Scientist: The surface our antibody Fv covers spans helices, strands and a loop of an ArnR1-like winged helix-turn-helix domain-containing protein from a Candidatus Bathyarchaeota archaeon.

The target sequence is: MSIEEPIMDAISRILSKLADGLDEDTVSSDNDSSKFIPILLRLGLLEIRRVGGRNVYVTSVRGKVLLEEYGSFKKSFSNIG

The starting design is: VH: QVQLQQSDAELVKPGASVKISCKASGYTFTLFPLHWVKQKPEQGLEWIGYIDPYDGSTKYNEKFKGKATLTADKSSSTAYMQLNSLTSEDSAVYFCKMPLGLYWGQGTTLTVSS VL: DIVMTQSQKFMSTSLGNRVSVTCKASQNINSLLAWFQQKPGQSPKTLIYSADYRFSGVPDRFTGSGSGTDFTLTINNVQSEDLAEYFCQQHFFQPTTFGGGTKLEIK

Co-folded model of the target and the binder:
């Protein structure tokens, strides 16, 4: 993994945070979070949920499966030494 | 082999502070936030917060603000939780864990006794 | 905070039976609930997330169901290694909160 790894790492962090409970500042001023939201929705890795009359972003089941699998793949490559 | 290796059990006096460590190995430390959880036999499990080792950002359960301080050291792949102004209510087993419970540390028992 | 209630602290069963562990949320959490197993002297391990999605490596005799406020972990064909405490946790809002646990004993 070379050029794509920093992007996948950023995606992994976003999905992890949105999988562990909603927070009012989850999508606030964090530039990494905001720029990836549209693509993650398109890929079906995030979903929109209705909470208290407003829409919020949460990590989908597919997104959680990806986290589980990406952790496994990253484990395999990180132990080259 | 992914491992989260926590520091040894601690016996401390009320009013002291303690720093519990969680050393990560077998994966890229900055890839996932690391969560901390408190377990008491009668009160069960409580989420303390997380630290994102990538940028050092933290999120705390309001109940633990001022009690717990989460830090991380990228160079040693180690996360830390400092607990301040200890009382007997802080006696518990403390776990670090990855998101979704991918891996859990083995737990660190803290006993606060006079 | 969202309160998670596991009304049964202890349950007893025999090998091969079916048991159901219940968990009730104080408000609608959609399906954002996980189940954990903790064997004596061990760390918790994830069984199920998103109410009904089985974590990899978890036997298919473990199933989750429910949505909204009422959730169930069902263990079919109980085995001796299922002796453990079972906790639910909501992942809807921070702080994420746990149920009080249900200890399963096998006669």
């Amino acid at each position: 993994m070379s050029i794509e790894e920093p992007i996948m790492d950023a995606i992994s962090r976003i999905l992890s945070k949105l999988a562990d409970g909603l927070d009012e500042d989850t999508v606030s001023s964090d530039n990494d979070s905001s720029k990836f939201i549209p693509i993650l929705l398109r890929l079906g890795l995030l979903e929109i949920r209705r909470v208290g009359g407003r829409n919020v972003y949460v990590t989908s089941v597919r997104g959680k499966v990806l986290l589980e699998e990406y952790g496994s793949f990253k484990k395999s490559f990180s132990n080259i030494g | 082999q992914v491992q989260l290796q926590q520091s040894d059990a601690e016996l401390v006096k009320p009013g002291a502070s303690v720093k519990i460590s969680c050393k990560a190995s077998g994966y890229t430390f900055t890839l996932f936030p690391l969560h901390w959880v408190k377990q008491k036999p009668e009160q069960g499990l409580e989420w303390i917060g997380y630290i994102d080792p990538y940028d050092g950002s933290t999120k705390y359960n309001e109940k633990f603000k001022g009690k717990a301080t989460l830090t991380a050291d990228k160079s040693s792949s180690t996360a830390y939780m400092q607990l301040n102004s200890l009382t007997s209510e802080d006696s518990a087993v403390y776990f670090c864990k990855m998101p979704l419970g991918l891996y859990w540390g083995q737990g660190t028992t803290l006993t606060v006794s006079s | 905070d969202i309160v998670m209630t596991q009304s049964q602290k202890f349950m007893s069963t025999s090998l091969g039976n079916r048991v159901s562990v219940t968990c009730k949320a104080s408000q609608n959490i959609n399906s954002l609930l996980a189940w954990f197993q903790q064997k004596p002297g061990q760390s918790p391990k994830t069984l199920i997330y998103s109410a009904d999605y089985r974590f990899s490596g978890v036997p298919d005799r473990f199933t989750g169901s429910g949505s909204g406020t009422d959730f169930t972990l069902t263990i079919n064909n109980v085995q001796s290694e299922d002796l453990a405490e079972y906790f639910c946790q909501q992942h809807f809002f921070q702080p994420t909160t746990f149920g009080g646990g249900t200890k399963l004993e096998i006669k």

Colleague: HC and LC mark the binder's heavy and light chains, each numbered sequentially rather than by an antibody scheme. Every structure and outcome here is computed, and none is confirmed by experiment.

Scientist: LC L32 only grazes target V58 and K64. Is the LC L32D variant a stronger or weaker binder than the start?

Colleague: Stronger, in the prediction, so it becomes the working design. The aspartate forms a salt bridge with target R49, probably a better use of this position than a loosely placed leucine.

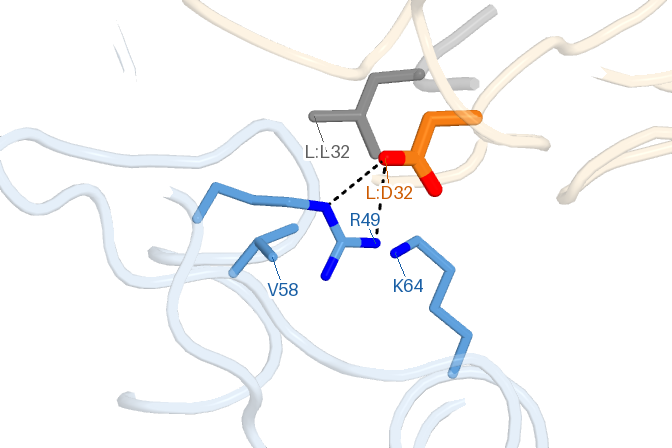
LC L32D, with the old side chain gray, the new one orange, and target R49, V58 and K64 blue. Throughout, dashed lines are the polar contacts of just the one model drawn; a bond that most other predictions lack is treated as absent in the text.

Scientist: HC H35 brushes target D20, and LC F92 rests against target R49 and V51. Is HC H35Y with LC F92I predicted to be an improvement?

Colleague: No, roughly equal, so neither is kept. The tyrosine lies against target D20, while isoleucine keeps both of phenylalanine's partners, suggesting that a ring is optional there.

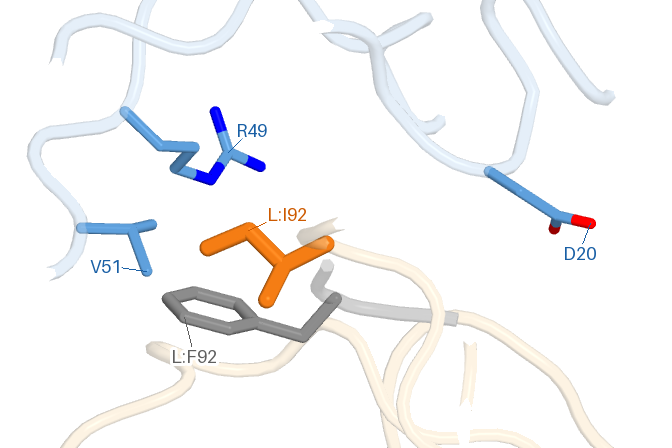
LC F92I near target D20, R49 and V51.

Scientist: HC L31 touches target D9 and hydrogen-bonds through its backbone to target S16; LC L33 has no lasting contact. Is HC L31N with LC L33V an upgrade?

Colleague: Yes, a predicted upgrade, and both carry forward. Asparagine keeps those contacts and adds a hydrogen bond to target D9, while valine stays out of the interface. An amide plausibly suits that acidic neighbour, though the replacements aren't separated.

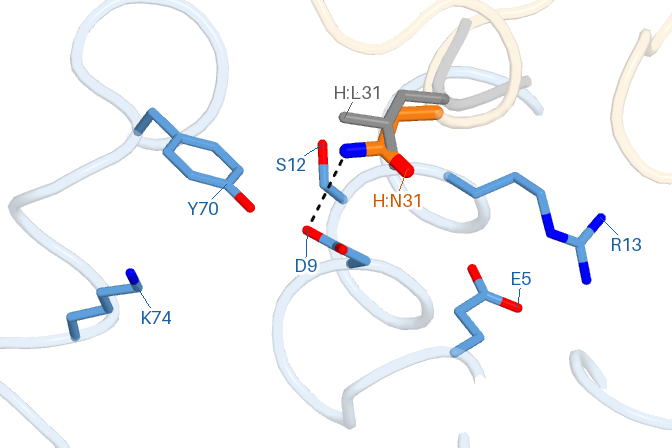
HC L31N near target D9, S12 and R13.

Scientist: Take HC H35Y, Y50S and L100I with LC H91N. On the target, the old residues respectively touch D20 lightly; K17 and L22; A19, K64 and L67; and D20 and K64. Is binding better, or not?

Colleague: It's predicted to be worse, so the working design stands. HC Y35 and LC N91 hydrogen-bond to target D20 and K64 respectively, but serine loses contact and isoleucine gives up target A19 and L67 for E68. The lost packing may outweigh the new bonds.

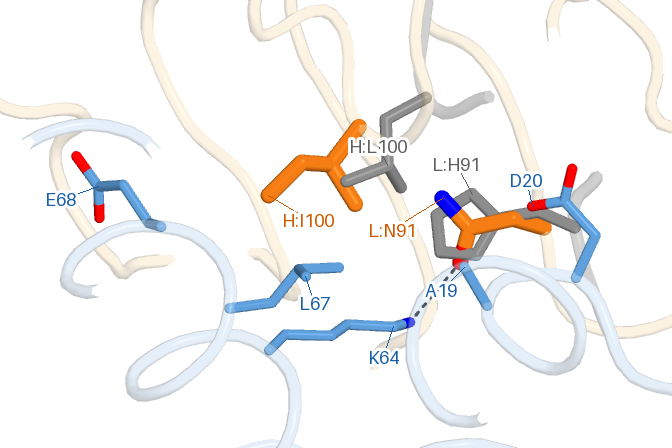
LC H91N and HC L100I near target D20, K64 and L67.

Scientist: Consider HC N31Y, Y50Q, D52Q and P99Y. The originals respectively meet target D9 and S16; K17 and L22; R13 and K17, through salt bridges; and S16. Does this strengthen or weaken the complex?

Colleague: It greatly weakens the modelled complex and is dropped. The binder can't be placed reliably, so contacts can't tell us which replacement is responsible.

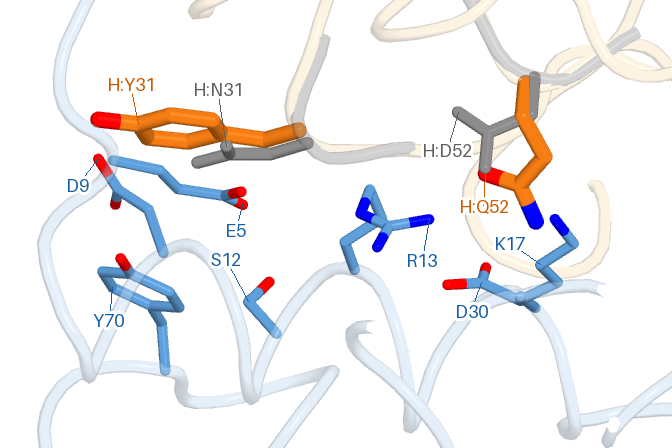
HC N31Y and D52Q laid onto the earlier pose, near target D9, R13 and K17.

Scientist: HC Y54 leans on target R13 and hydrogen-bonds to target D32. What happens to binding with HC Y54F?

Colleague: It's expected to stay put, and tyrosine remains. Phenylalanine still meets target R13, so the hydroxyl's bond seems dispensable.

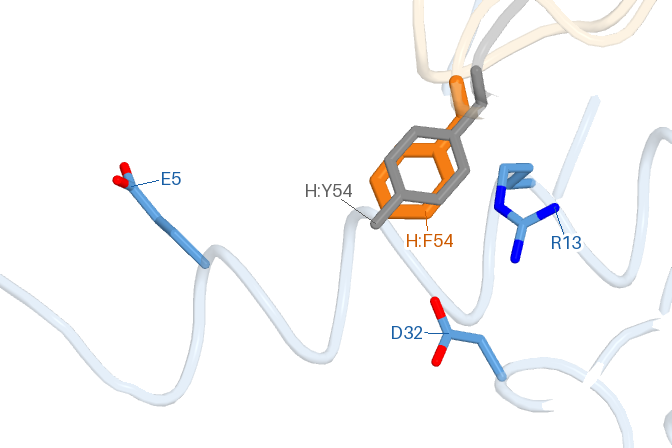
HC Y54F near target R13 and D32.

Scientist: Now HC N31D, Y50N and L100Y with LC Y49D. The originals respectively contact target D9 and S16; K17 and L22; A19, K64 and L67; and K64 and E68. Stronger or weaker than the working design?

Colleague: Weaker, as computed, and set aside. LC D49 pairs with target K64, and HC Y100 lies along target K64, L67 and E68. However, HC N50 loses contact and HC D31 puts a negative charge beside target D9, either of which could cancel those gains.

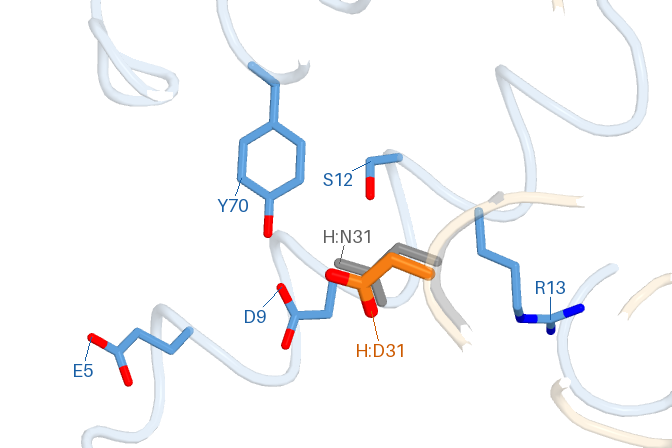
HC N31D near target D9, S12 and R13.

Scientist: LC S31 has no regular partner, and LC F92 covers target R49 and V51. Would LC S31D with F92E improve on the working design?

Colleague: No, it's a predicted step backward and isn't adopted. Both acids form salt bridges with target R49, but the contact with target V51 disappears. Perhaps added charge can't repay that hydrophobic loss.

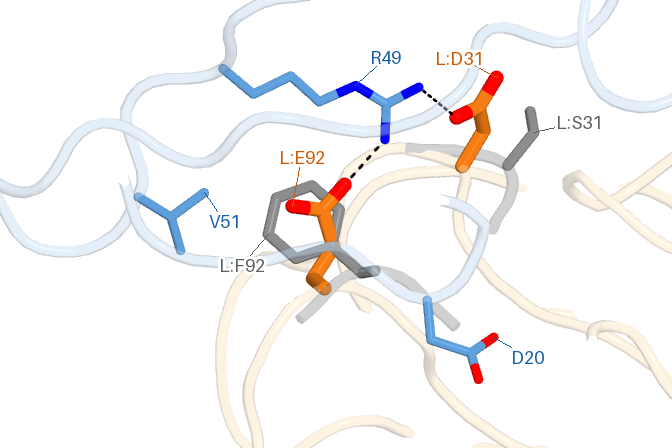
LC F92E and S31D near target R49 and V51.

Scientist: Take HC P33T with LC F55L, F92E and F93I. The proline touches target S16 and K17; the phenylalanines respectively meet target E68; R49 and V51; and D20 and V56. Is that an upgrade?

Colleague: Yes, a computed upgrade, and all four join the working design. HC T33 hydrogen-bonds to target S16, while LC L55 hardly reaches target E68. LC E92 forms a salt bridge with target R49, this time keeping V51 and bonding backbone to backbone with G21. LC I93 covers target V51 and V56. Gaining charge pairing while preserving packing may explain it, but no single replacement can take the credit.

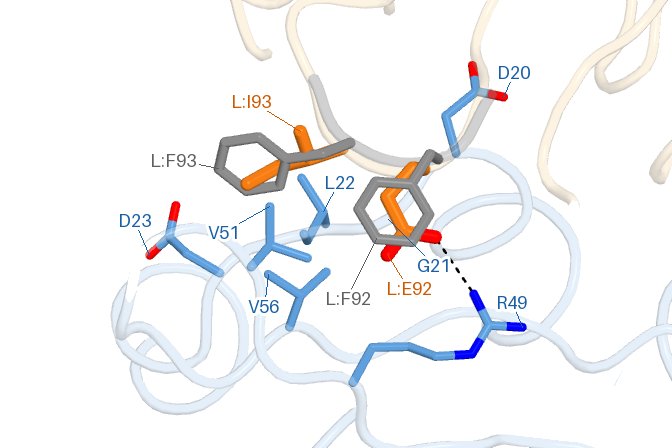
LC F92E and F93I near target G21, R49, V51 and V56.

Scientist: Next, HC T30S, T33A and Y54V with LC I93V. The originals respectively touch target R13 faintly; S16 and K17; R13; and V51 and V56. Is binding better afterward?

Colleague: No, it's modelled as worse, so none stays. Both target R13 contacts persist, but alanine loses the side-chain bond to target S16 and the packing against K17, and LC V93 misses target V51. The smaller side chains probably fill this surface less well.

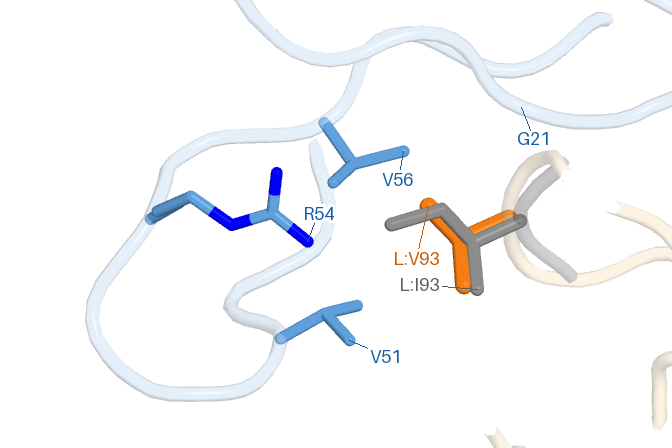
LC I93V near target V51 and V56.

Scientist: HC K59 rests on target L22, and LC N30 just reaches target R49. Does HC K59T with LC N30D strengthen or weaken the complex?

Colleague: It strengthens the predicted complex, and both are kept. Threonine makes no persistent contact, while LC D30 adds a salt bridge to target R49. That bridge is a plausible cause, although removing the lysine could also matter.

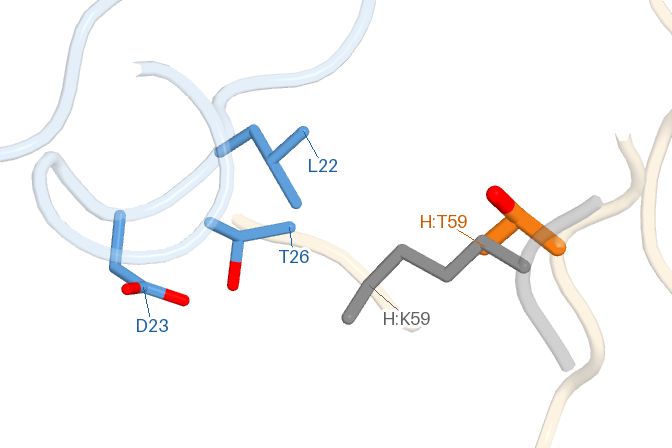
HC K59T near target L22, D23 and T26.

Scientist: Consider HC Y54Q and L100F with LC Y49R and T96Y. The originals respectively contact target R13; K64; K64, V65 and E68; and D20. What happens to binding?

Colleague: It's expected to fall sharply, and the variant is discarded. No trustworthy arrangement of the complex emerges, so crowding by the new rings, or repulsion between arginine and target K64, is only a guess.

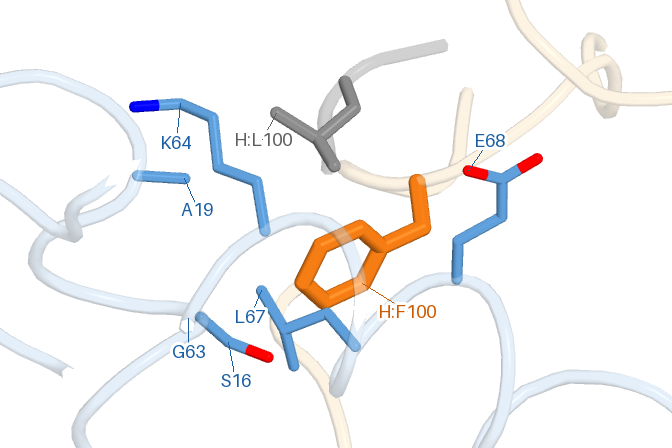
HC L100F laid onto the earlier pose, near target A19, K64 and L67.

Scientist: LC Y49 lies against target K64 and hydrogen-bonds to target E68 and the V65 backbone. Does LC Y49V make a stronger or weaker binder?

Colleague: Neither; predicted binding is equivalent, and tyrosine stays. Valine still touches target K64, and LC S50 gains a hydrogen bond to that lysine, possibly offsetting the lost bonds.

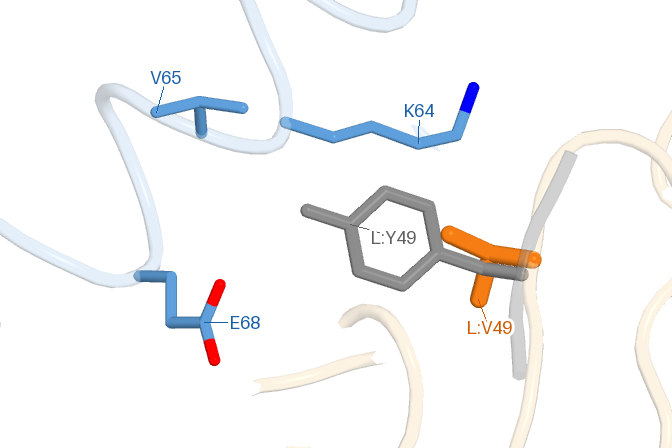
LC Y49V near target K64, V65 and E68.

Scientist: HC D52 has a salt bridge to target K17, and LC Y53 covers target V61 and V65. Is HC D52F with LC Y53H an improvement?

Colleague: No, a step backward in the prediction, so both are rejected. Phenylalanine touches target R13 and K17 but can't pair with their charges, and histidine keeps only target V65. Either loss might be responsible.

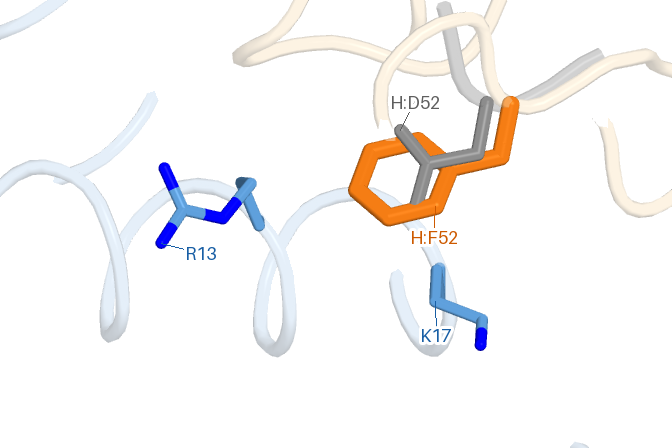
HC D52F near target R13 and K17.

Scientist: LC S31 still lacks a steady partner, and LC Y49 meets target K64, V65 and E68. Is LC S31D with Y49V an upgrade?

Colleague: More of a predicted sidegrade, leaving the working design unchanged. Aspartate pairs with target R49, and valine retains target K64. Since LC Y49V alone is also neutral, another acid apparently adds little around an arginine that already has several.

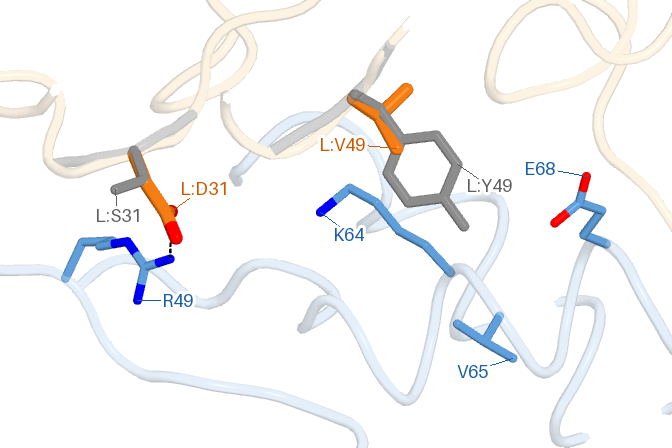
LC Y49V and S31D near target R49, K64 and E68.

Scientist: HC L34 makes no consistent contact with the target. Is binding better after HC L34M, or not?

Colleague: Not better; it's computed as unchanged, and leucine stays. Methionine doesn't engage the target either, which is probably why.

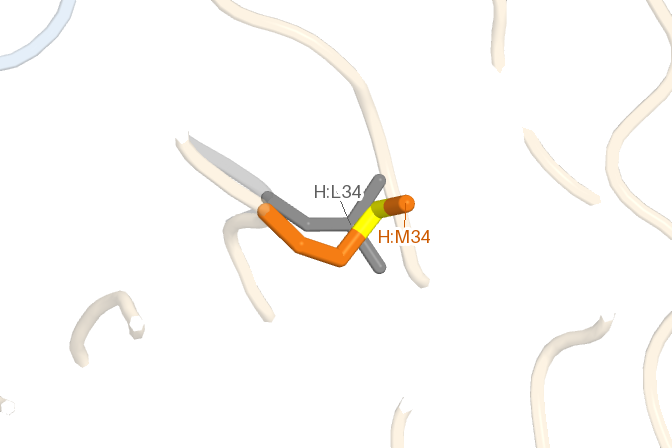
HC L34M, with no target residue close enough to draw.

Scientist: Which design comes out best overall?

Colleague: The working design, predicted to bind far better than the start. It carries HC L31N, P33T and K59T, with LC N30D, L32D, L33V, F55L, F92E and F93I.

Its sequence is: VH: QVQLQQSDAELVKPGASVKISCKASGYTFTNFTLHWVKQKPEQGLEWIGYIDPYDGSTTYNEKFKGKATLTADKSSSTAYMQLNSLTSEDSAVYFCKMPLGLYWGQGTTLTVSS VL: DIVMTQSQKFMSTSLGNRVSVTCKASQNIDSDVAWFQQKPGQSPKTLIYSADYRLSGVPDRFTGSGSGTDFTLTINNVQSEDLAEYFCQQHEIQPTTFGGGTKLEIK

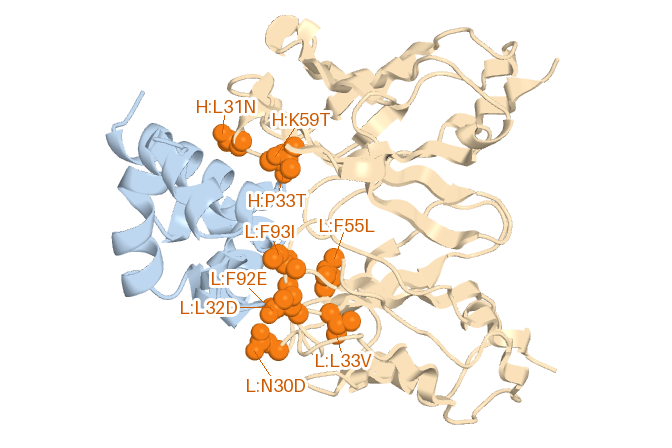
The whole final complex, with the target pale blue, the binder pale orange, and side chains that differ from the start as orange spheres.

Scientist: So what does this target want from a binder?

Colleague: The predictions favor acids at LC 30, 32 and 92 around target R49, alongside a hydrophobic residue at LC 93 that reaches target V51 and V56. They favor small polar residues at HC 31 and 33, against target D9 and S16. Around target R13 and K17, they favor keeping the acid at HC 52 and the rings at HC 50 and 54. LC H91 and Q94 hold the target loop around G21, while HC L100 and LC Y53 cover the target helix bearing V61, K64 and V65.

They argue against an acid beside target D9, trading packing for polar contacts, and adding several bulky residues at once. Most of these preferences are inferred from grouped replacements; only LC L32D shows a predicted gain on its own.